# A helical minibinder against a DUF4314 domain

The binding site on this DUF4314 domain-containing protein from Planctomycetota poses a problem of mixed chemistry. Exposed aromatic and aliphatic side chains lie among acidic and basic ones, so a binder must cover nonpolar surface while leaving the neighbouring charges either hydrated or suitably paired.

The target sequence is: MKTFYVATLARYVLVDAADETEAASLGRDALHALYADLRAKHGRDIPIEMRTVRLATNAEINLLQFHQRMLREDAVLQLKAGDRIRLVRMADDPDPVPVGQRGTVVDIHPHDGWTQVDVDWDSGRSLMLSIPPDEIEIETGEAMEGQQ

The starting design, a minibinder of 90 residues, is: SVLSYFLLLIEHITLQYSEIEKELKERKIPNAEELLKKLKEIKKEAIEKLTDIMKKYKKDKSISPNETMKKMEDVLDDFQDDLAEVIDFN

Here is the predicted structure of the unmutated complex.
């Protein structure tokens, strides 16, 4: 899998594909979606004219990764003690908590470039998260109901 | 960091403008010069807005890094919308 840059003249998407042909197909669908607001604003169709299909540069990938990190970090910054979470990913731990395990946030310690989240897991373990690279989901409603 | 994001955005906007400029010069359309003038103003405006946001962030450390980067993301989104309005729709 490679990351491709697929663009009209003004807009672009990054897609993961095996080759340029697959990238063009996936990219066309994604580009079409990007113009939905413009179509609605002007009340007419805008056909997609792809101008560029090429491998993404490191700068383009870095910007995408930066935006993805911003979304994850914003979610983490909203965490507080007592919040219910579910593990999505735990990297670099010799004895990790199983993916999908639920836990309760005990404390949150921001550092430069990462956040430590102390968790009491429902299994009885107390194992901290390092975000990044660990990943979690915040439970809907933040309610404790059903977490026995 | 905010600085890293600012520099990434400046680089991206500059490169995207350069690619569009190249394509417009290669197209033999009657209004290419008018479009380039509009695009240059859109690029200038985006860079000025990003620079102003960065200057305010540097002067007032009570300003949230995440809120600052969200404002910068809004500038990028507006830049992309303005480009599409001018060249892909018209």
């Amino acid at each position: 899998m490679k990351t491709f840059y697929v663009a009209t003249l003004a807009r672009y998407v990054l897609v993961d594909a095996a080759d340029e042909t697959e990238a063009a197909s996936l990219g066309r669908d994604a580009l079409h979606a990007l113009y939905a607001d413009l179509r609605a604003k002007h009340g007419r169709d805008i056909p997609i004219e792809m101008r560029t299909v090429r491998l993404a540069t490191n700068a383009e990938i870095n910007l995408l990764q930066f935006h993805q990190r911003m979304l994850r970090e914003d979610a983490v910054l909203q965490l507080k003690a007592g919040d219910r979470i579910r593990l999505v990913r735990m990297a670099d731990d010799p004895d990790p908590v199983p993916v999908g395990q639920r836990g309760t946030v005990v404390d949150i310690h921001p550092h430069d470039g990462w956040t430590q989240v102390d968790v009491d897991w429902d299994s009885g373990r107390s194992l901290m998260l390092s975000i990044p690279p660990d990943e979690i989901e915040i439970e809907t409603g933040e309610a404790m109901e059903g977490q026995q | 960091s905010v600085l890293s994001y600012f520099l990434l955005l400046i680089e991206h906007i500059t490169l995207q403008y350069s690619e569009i400029e190249k394509e417009l010069k290669e197209r033999k359309i009657p209004n290419a010069e008018e479009l380039l003038k509009k695009l240059k103003e859109i690029k200038k405006e985006a860079i000025e807005k990003l620079t102003d946001i960065m200057k305010k962030y540097k002067k007032d450390k009570s300003i949230s890094p995440n809120e600052t980067m969200k404002k910068m993301e809004d500038v990028l989104d507006d830049f992309q919308d303005d480009l599409a309005e001018v060249i892909d729709f018209n």

All structures and changes in binding described here come from computation, not from measurement.

The binder engages the site through helices 1 and 3. Helix 1 runs from the target's helical patch around Phe66 and Met70 toward its loop residue Leu9 and strand residue Arg51. Helix 3 begins near the same patch and extends to target Arg11, Leu38 and His42. Each mutant is made from, and compared with, the best design so far, called the template.

## Charged positions along the two helices

The first mutant combines D81N and L83F, and the predicted effect is negative. On helix 3, binder Asp81 forms a salt bridge with target Arg11, while binder Leu83 only grazes target Ala10. The mutant cannot be placed reliably on the target. Neutralizing the aspartate is a plausible cause, but its effect cannot be separated from that of the bulkier phenylalanine.

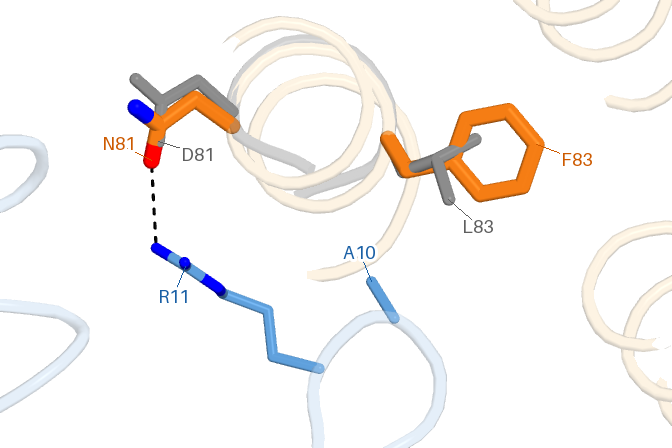
D81N and L83F are shown with target Ala10 and Arg11, with old side chains in gray, new ones in orange and target residues in blue. Only one of the repeated predictions is pictured each time, with dashes for its possible hydrogen bonds; the text counts only contacts that most of the models share.

E11I, on helix 1, also has a negative predicted effect. Binder Glu11 makes only marginal contact with target Ala59, yet with isoleucine no dependable binding geometry emerges. The contacts do not explain this result.

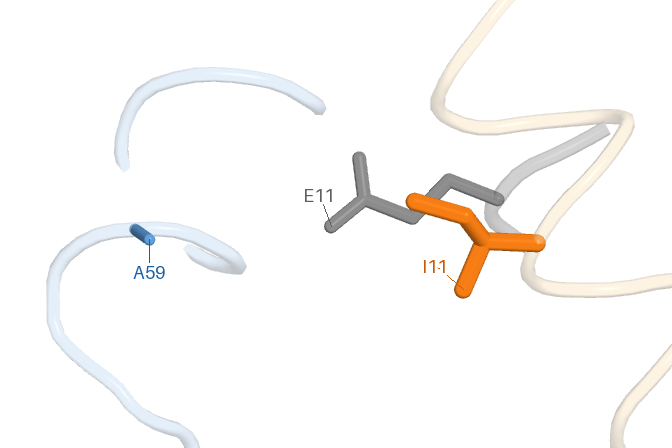
E11I is shown beside target Ala59.

For R27N, the predicted effect is strongly positive. Binder Arg27, late in helix 1, forms a salt bridge with target Glu49 but also lies close to the positive charge of target Arg51. The short, neutral asparagine gives up the bridge and just brushes Arg51. Relief of repulsion probably outweighs the lost ion pair, and the gain comes even though binder Asp88 loses hydrogen bonds to target Thr8 and the Ala10 backbone. This mutant becomes the template.

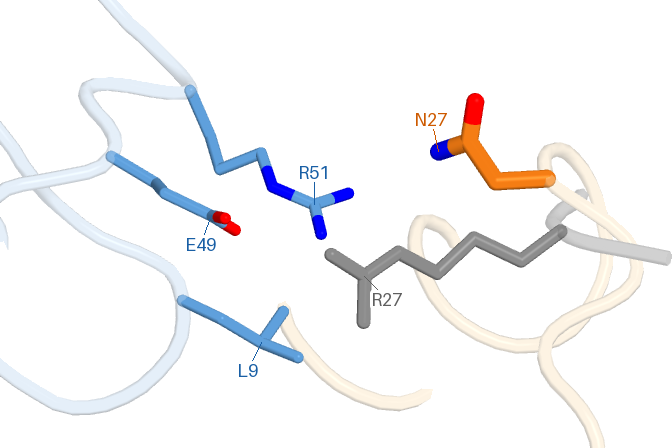
R27N is shown with target Leu9, Glu49 and Arg51.

## The patch around target Phe66

Together, Y5L, N27G, M69Q and E73T produce a large negative predicted effect. In the template, binder Tyr5 on helix 1 lies against target Leu63, Phe66, His67 and Met70 and hydrogen-bonds to His67. Leucine reaches only Phe66, and binder Gly27 has no persistent partner. On helix 3, position 69 shifts from target Phe66 to Met70, while Thr73 touches target His67 and Met70. Loss of the broad tyrosine ring and its hydroxyl is a likely contributor, although it is not isolated.

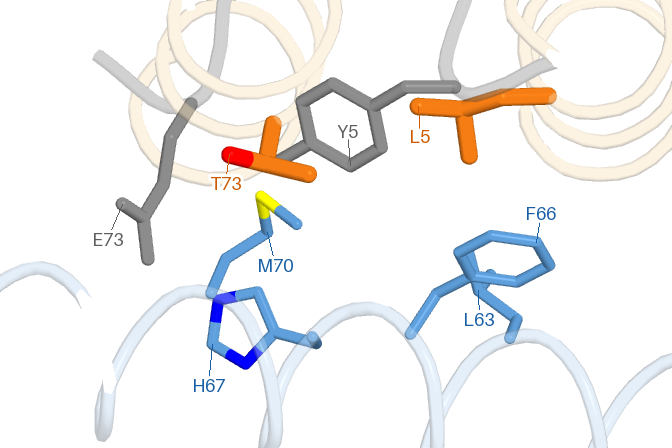
Y5L and E73T are shown with target Leu63, Phe66, His67 and Met70.

The predicted effect of Y5P, M69Q, L76M and E85Q is likewise strongly negative. No reliable complex is obtained, so only the former contacts offer clues. Proline removes the tyrosine's interactions and may distort helix 1, while Gln85 lacks the charge that pairs binder Glu85 with target Lys41. Binder Met69, which rests on target Phe66, and Leu76, at the fringe of target His67, may also contribute.

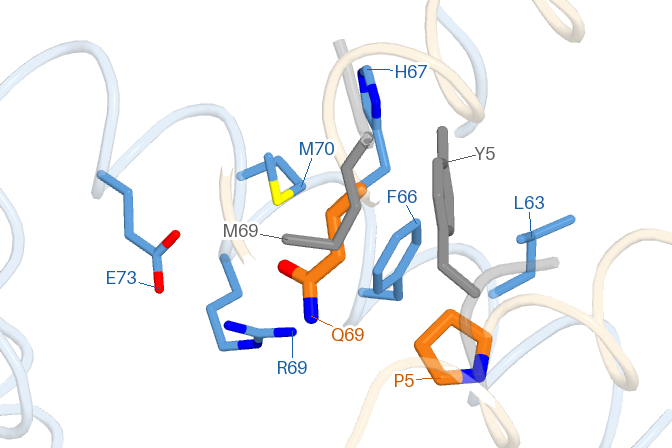
Y5P and M69Q are shown with the target helix bearing Phe66, His67 and Met70.

## The target's Leu9 loop and its surroundings

A mutant carrying E19A, L24M, A84V and I87M has a negative predicted effect. Alanine removes the salt bridge from binder Glu19 to target Arg54, and binder Met24 loses the leucine's faint contact with target Leu9. On helix 3, Val84 still meets target Arg11, and Met87 still covers target Leu9 and Ala10. However, binder Asp81 and Glu85 lose their bridges to target Arg11 and Lys41. A new bridge from binder Glu23 to target Arg51 apparently fails to compensate.

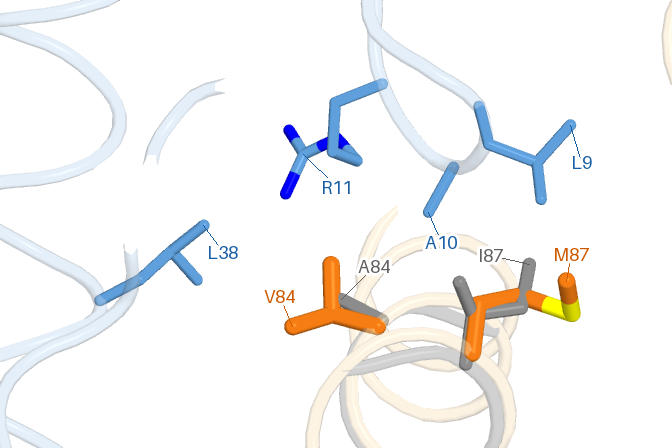
A84V and I87M are shown with target Leu9, Ala10, Arg11 and Leu38.

With Q16R and N66L, the predicted effect is positive. On helix 1, Arg16 keeps the glutamine's hydrogen bond to the backbone of target Ala10, and its longer side chain also bonds to target Tyr5 and lies against target Tyr12. On helix 3, Leu66 settles against target Glu73, which the asparagine scarcely reached, and binder Met69 gains contact with target Met70. Either mutation could account for the benefit, and both enter the template.

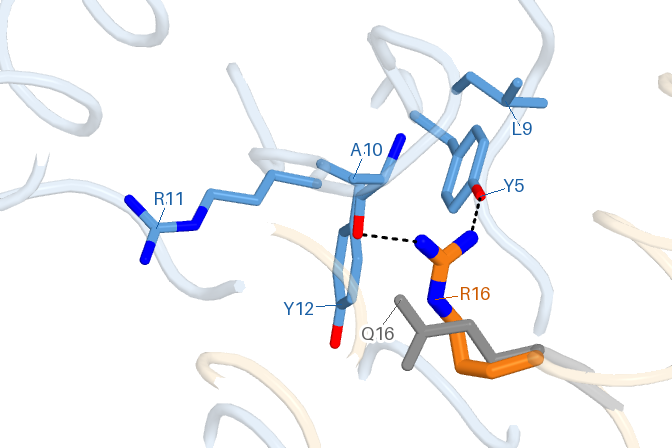
Q16R is shown with target Tyr5, Ala10 and Tyr12.

Pairing E73A with I87Y gives a negative predicted effect. Binder Glu73 lies along target His67 and Met70, whereas alanine hardly reaches Met70. Binder Ile87 covers target Leu9 and Ala10, but tyrosine retains only Leu9. Poorer packing at either site may be responsible, despite new hydrogen bonds from binder Glu19 and Asp88.

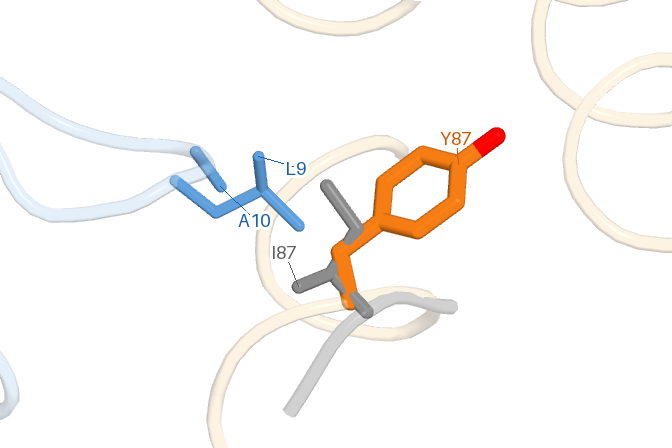
I87Y is shown with target Leu9 and Ala10.

When L8W and E19Y are made together on helix 1, the predicted effect is strongly negative. Binder Leu8 ordinarily touches target Phe66, and binder Glu19 pairs with target Arg54. The mutant has no trustworthy bound arrangement, which could reflect crowding by the large rings, loss of the ion pair, or both.

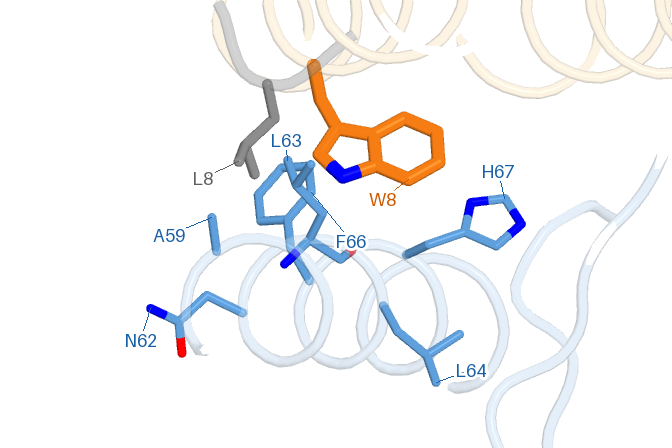
L8W is shown with the target helix bearing Asn62, Leu63 and Phe66.

## The surface along binder helix 3

E73K alone is neutral in its predicted effect, and the template is unchanged. The binder's lysine lies against target His67 and Met70 just as its glutamate does. Tolerance of a charge reversal suggests that this contact depends more on the side chain's methylene groups than on its tip.

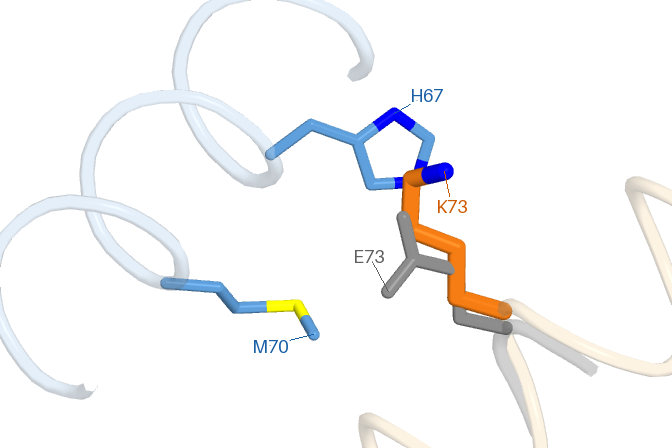
E73K is shown with target His67 and Met70.

The predicted effect of L66I is negligible, and it is not retained. Binder Leu66 rests on target Glu73, while its branched isomer only skims target Asp74. The exact fit at this edge of the interface seems to matter little.

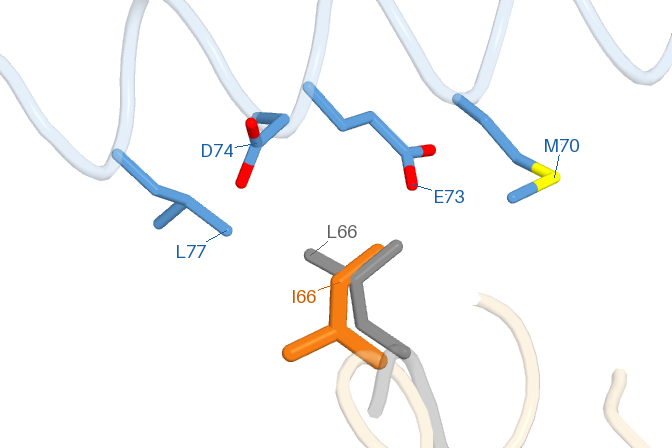
L66I is shown with target Met70, Glu73, Asp74 and Leu77.

For A84Y, the predicted effect is negative. Binder Ala84 sits against target Arg11, and tyrosine extends the contact to target Tyr35 and Leu38. However, binder Asp81, one helical turn away, loses its salt bridge to target Arg11. The same bridge disappears in the mutant containing A84V, suggesting that bulk here disturbs an ion pair worth more than the added packing.

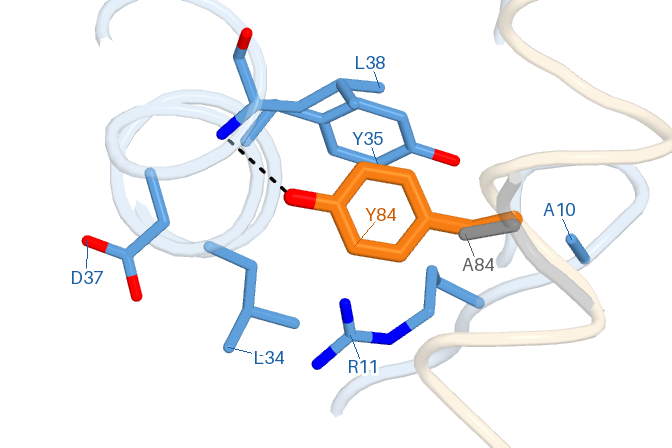
A84Y is shown with target Arg11, Tyr35 and Leu38.

The combination of S4Y, E23L, E73K and D88N has a positive predicted effect. Binder Tyr4 lies against target Phe66, which serine hardly reaches, although binder Leu8 loses its packing there. Binder Leu23 offers target Leu9 a nonpolar partner in place of glutamate. Binder Lys73 preserves contact with target His67 and Met70, while binder Asn88 gives up the aspartate's hydrogen bond to target Tyr35. Because E73K alone is neutral, the gain probably involves the other mutations, perhaps through better coverage of nonpolar surface. All four are carried into the template.

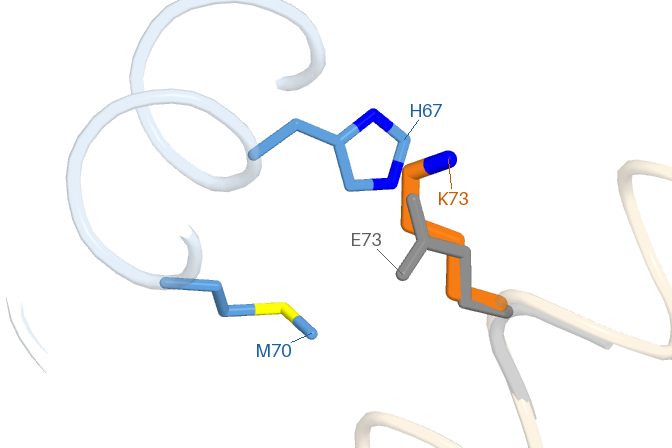
E73K is shown in this combination, beside target His67 and Met70.

M69T has essentially no predicted effect and is not adopted. Binder Met69 spans target Phe66 and Met70, whereas the shorter threonine keeps only Phe66. Binder Tyr5 also loses contact with target Met70, so complete coverage of that methionine appears dispensable.

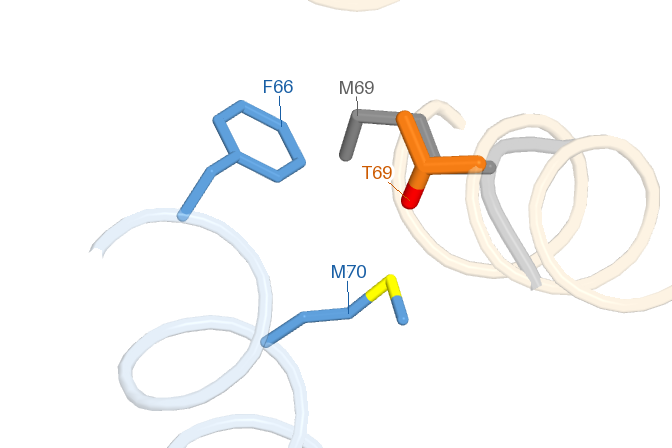
M69T is shown with target Phe66 and Met70.

Taken together, L24V and E85D have a neutral predicted effect, leaving the template as it is. Valine on helix 1 maintains the leucine's contact with target Leu9. Binder Asp85 preserves the salt bridge to target Lys41 and the hydrogen bond to target His42, with its packing moving from His42 to Leu38. Both side chains shorten but keep their chemistry, which may explain the tolerance.

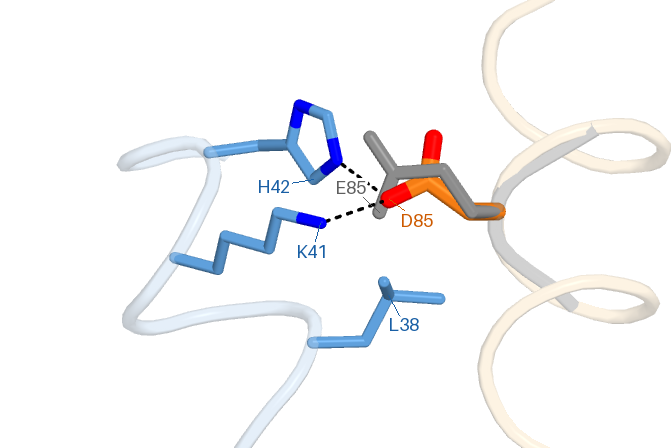
E85D is shown with target Leu38, Lys41 and His42.

## The target helix from Asn62 to Leu77

With L66R, the predicted effect is again neutral, so leucine stays. In the current template, binder Leu66 touches target Glu73, Asp74 and Leu77. Arginine keeps the Leu77 contact and forms a salt bridge with Asp74. The new ion pair may simply offset the cost of desolvation and reduced packing nearby.

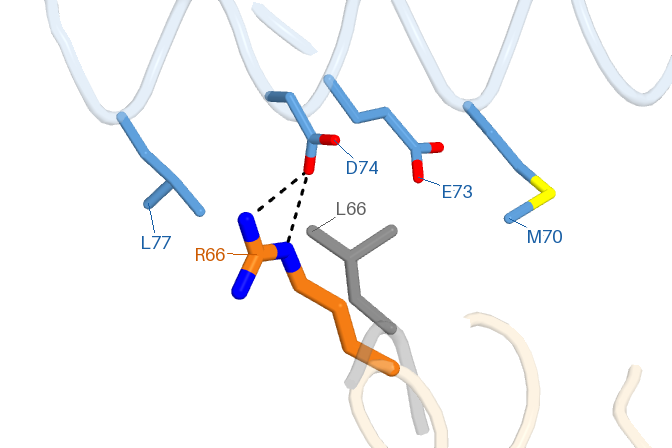
L66R is shown with target Met70, Glu73, Asp74 and Leu77.

Introducing Y5E, L8M, E19Q and A84G has a strongly negative predicted effect. Binder Glu5 touches target Phe66 and pairs with target Arg69, but lacks the tyrosine's contacts with target His67 and Met70. Binder Met8 gains packing against target Asn62, Leu63 and Phe66, while binder Tyr4 loses its own against Phe66. Binder Gln19 forfeits the bridge to target Arg54, and Gly84, which may also loosen helix 3, scarcely reaches target Arg11. These losses plausibly add up, although none is isolated.

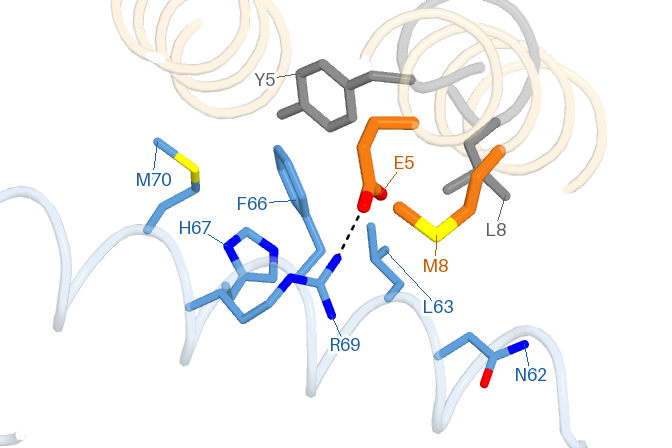
Y5E and L8M are shown with target Asn62, Leu63, Phe66, His67, Arg69 and Met70.

## The interface as a whole

The best design carries S4Y, Q16R, E23L, R27N, N66L, E73K and D88N. Its interface is modelled with confidence, and the predicted effect relative to the starting design is strongly positive.

Its sequence is: SVLYYFLLLIEHITLRYSEIEKLLKENKIPNAEELLKKLKEIKKEAIEKLTDIMKKYKKDKSISPLETMKKMKDVLDDFQDDLAEVINFN

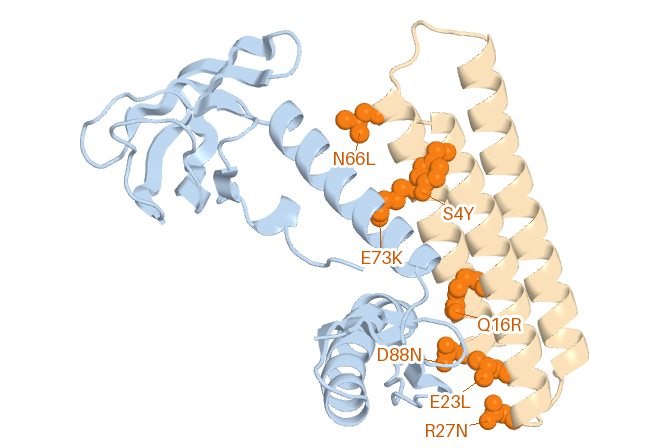
The final complex is shown with the target in pale blue, the binder in pale orange and the side chains that differ from the start as orange spheres.

On binder helix 1, the predictions favor tyrosines at positions 4 and 5 over the target's Phe66 patch, a long hydrogen-bond donor at 16, an acid at 19 facing target Arg54, and aliphatic residues at 23 and 24 against target Leu9. These preferences are inferred from combined mutations. The clearest individual preference is for neutral asparagine over arginine at 27, where it hydrogen-bonds to target Arg51 in the final model.

On binder helix 3, they favor acids at 81 and 85 opposite target Arg11 and Lys41, alanine at 84, and isoleucine at 87, although only position 84 is tested alone. Position 73 accepts a long side chain of either charge, and positions 66 and 69 allow some variety. Binder His12 and Phe89 also line the interface, against target Tyr12 and the Leu38 region respectively, but are never varied.

The predictions disfavor a positive charge beside target Arg51, bulk at binder position 84 and isoleucine at 11, as well as combinations that remove binder Tyr5 or neutralize the acids at 19, 81 or 85. Overall, they favor a binder that covers the target's nonpolar patches while keeping these ion pairs intact.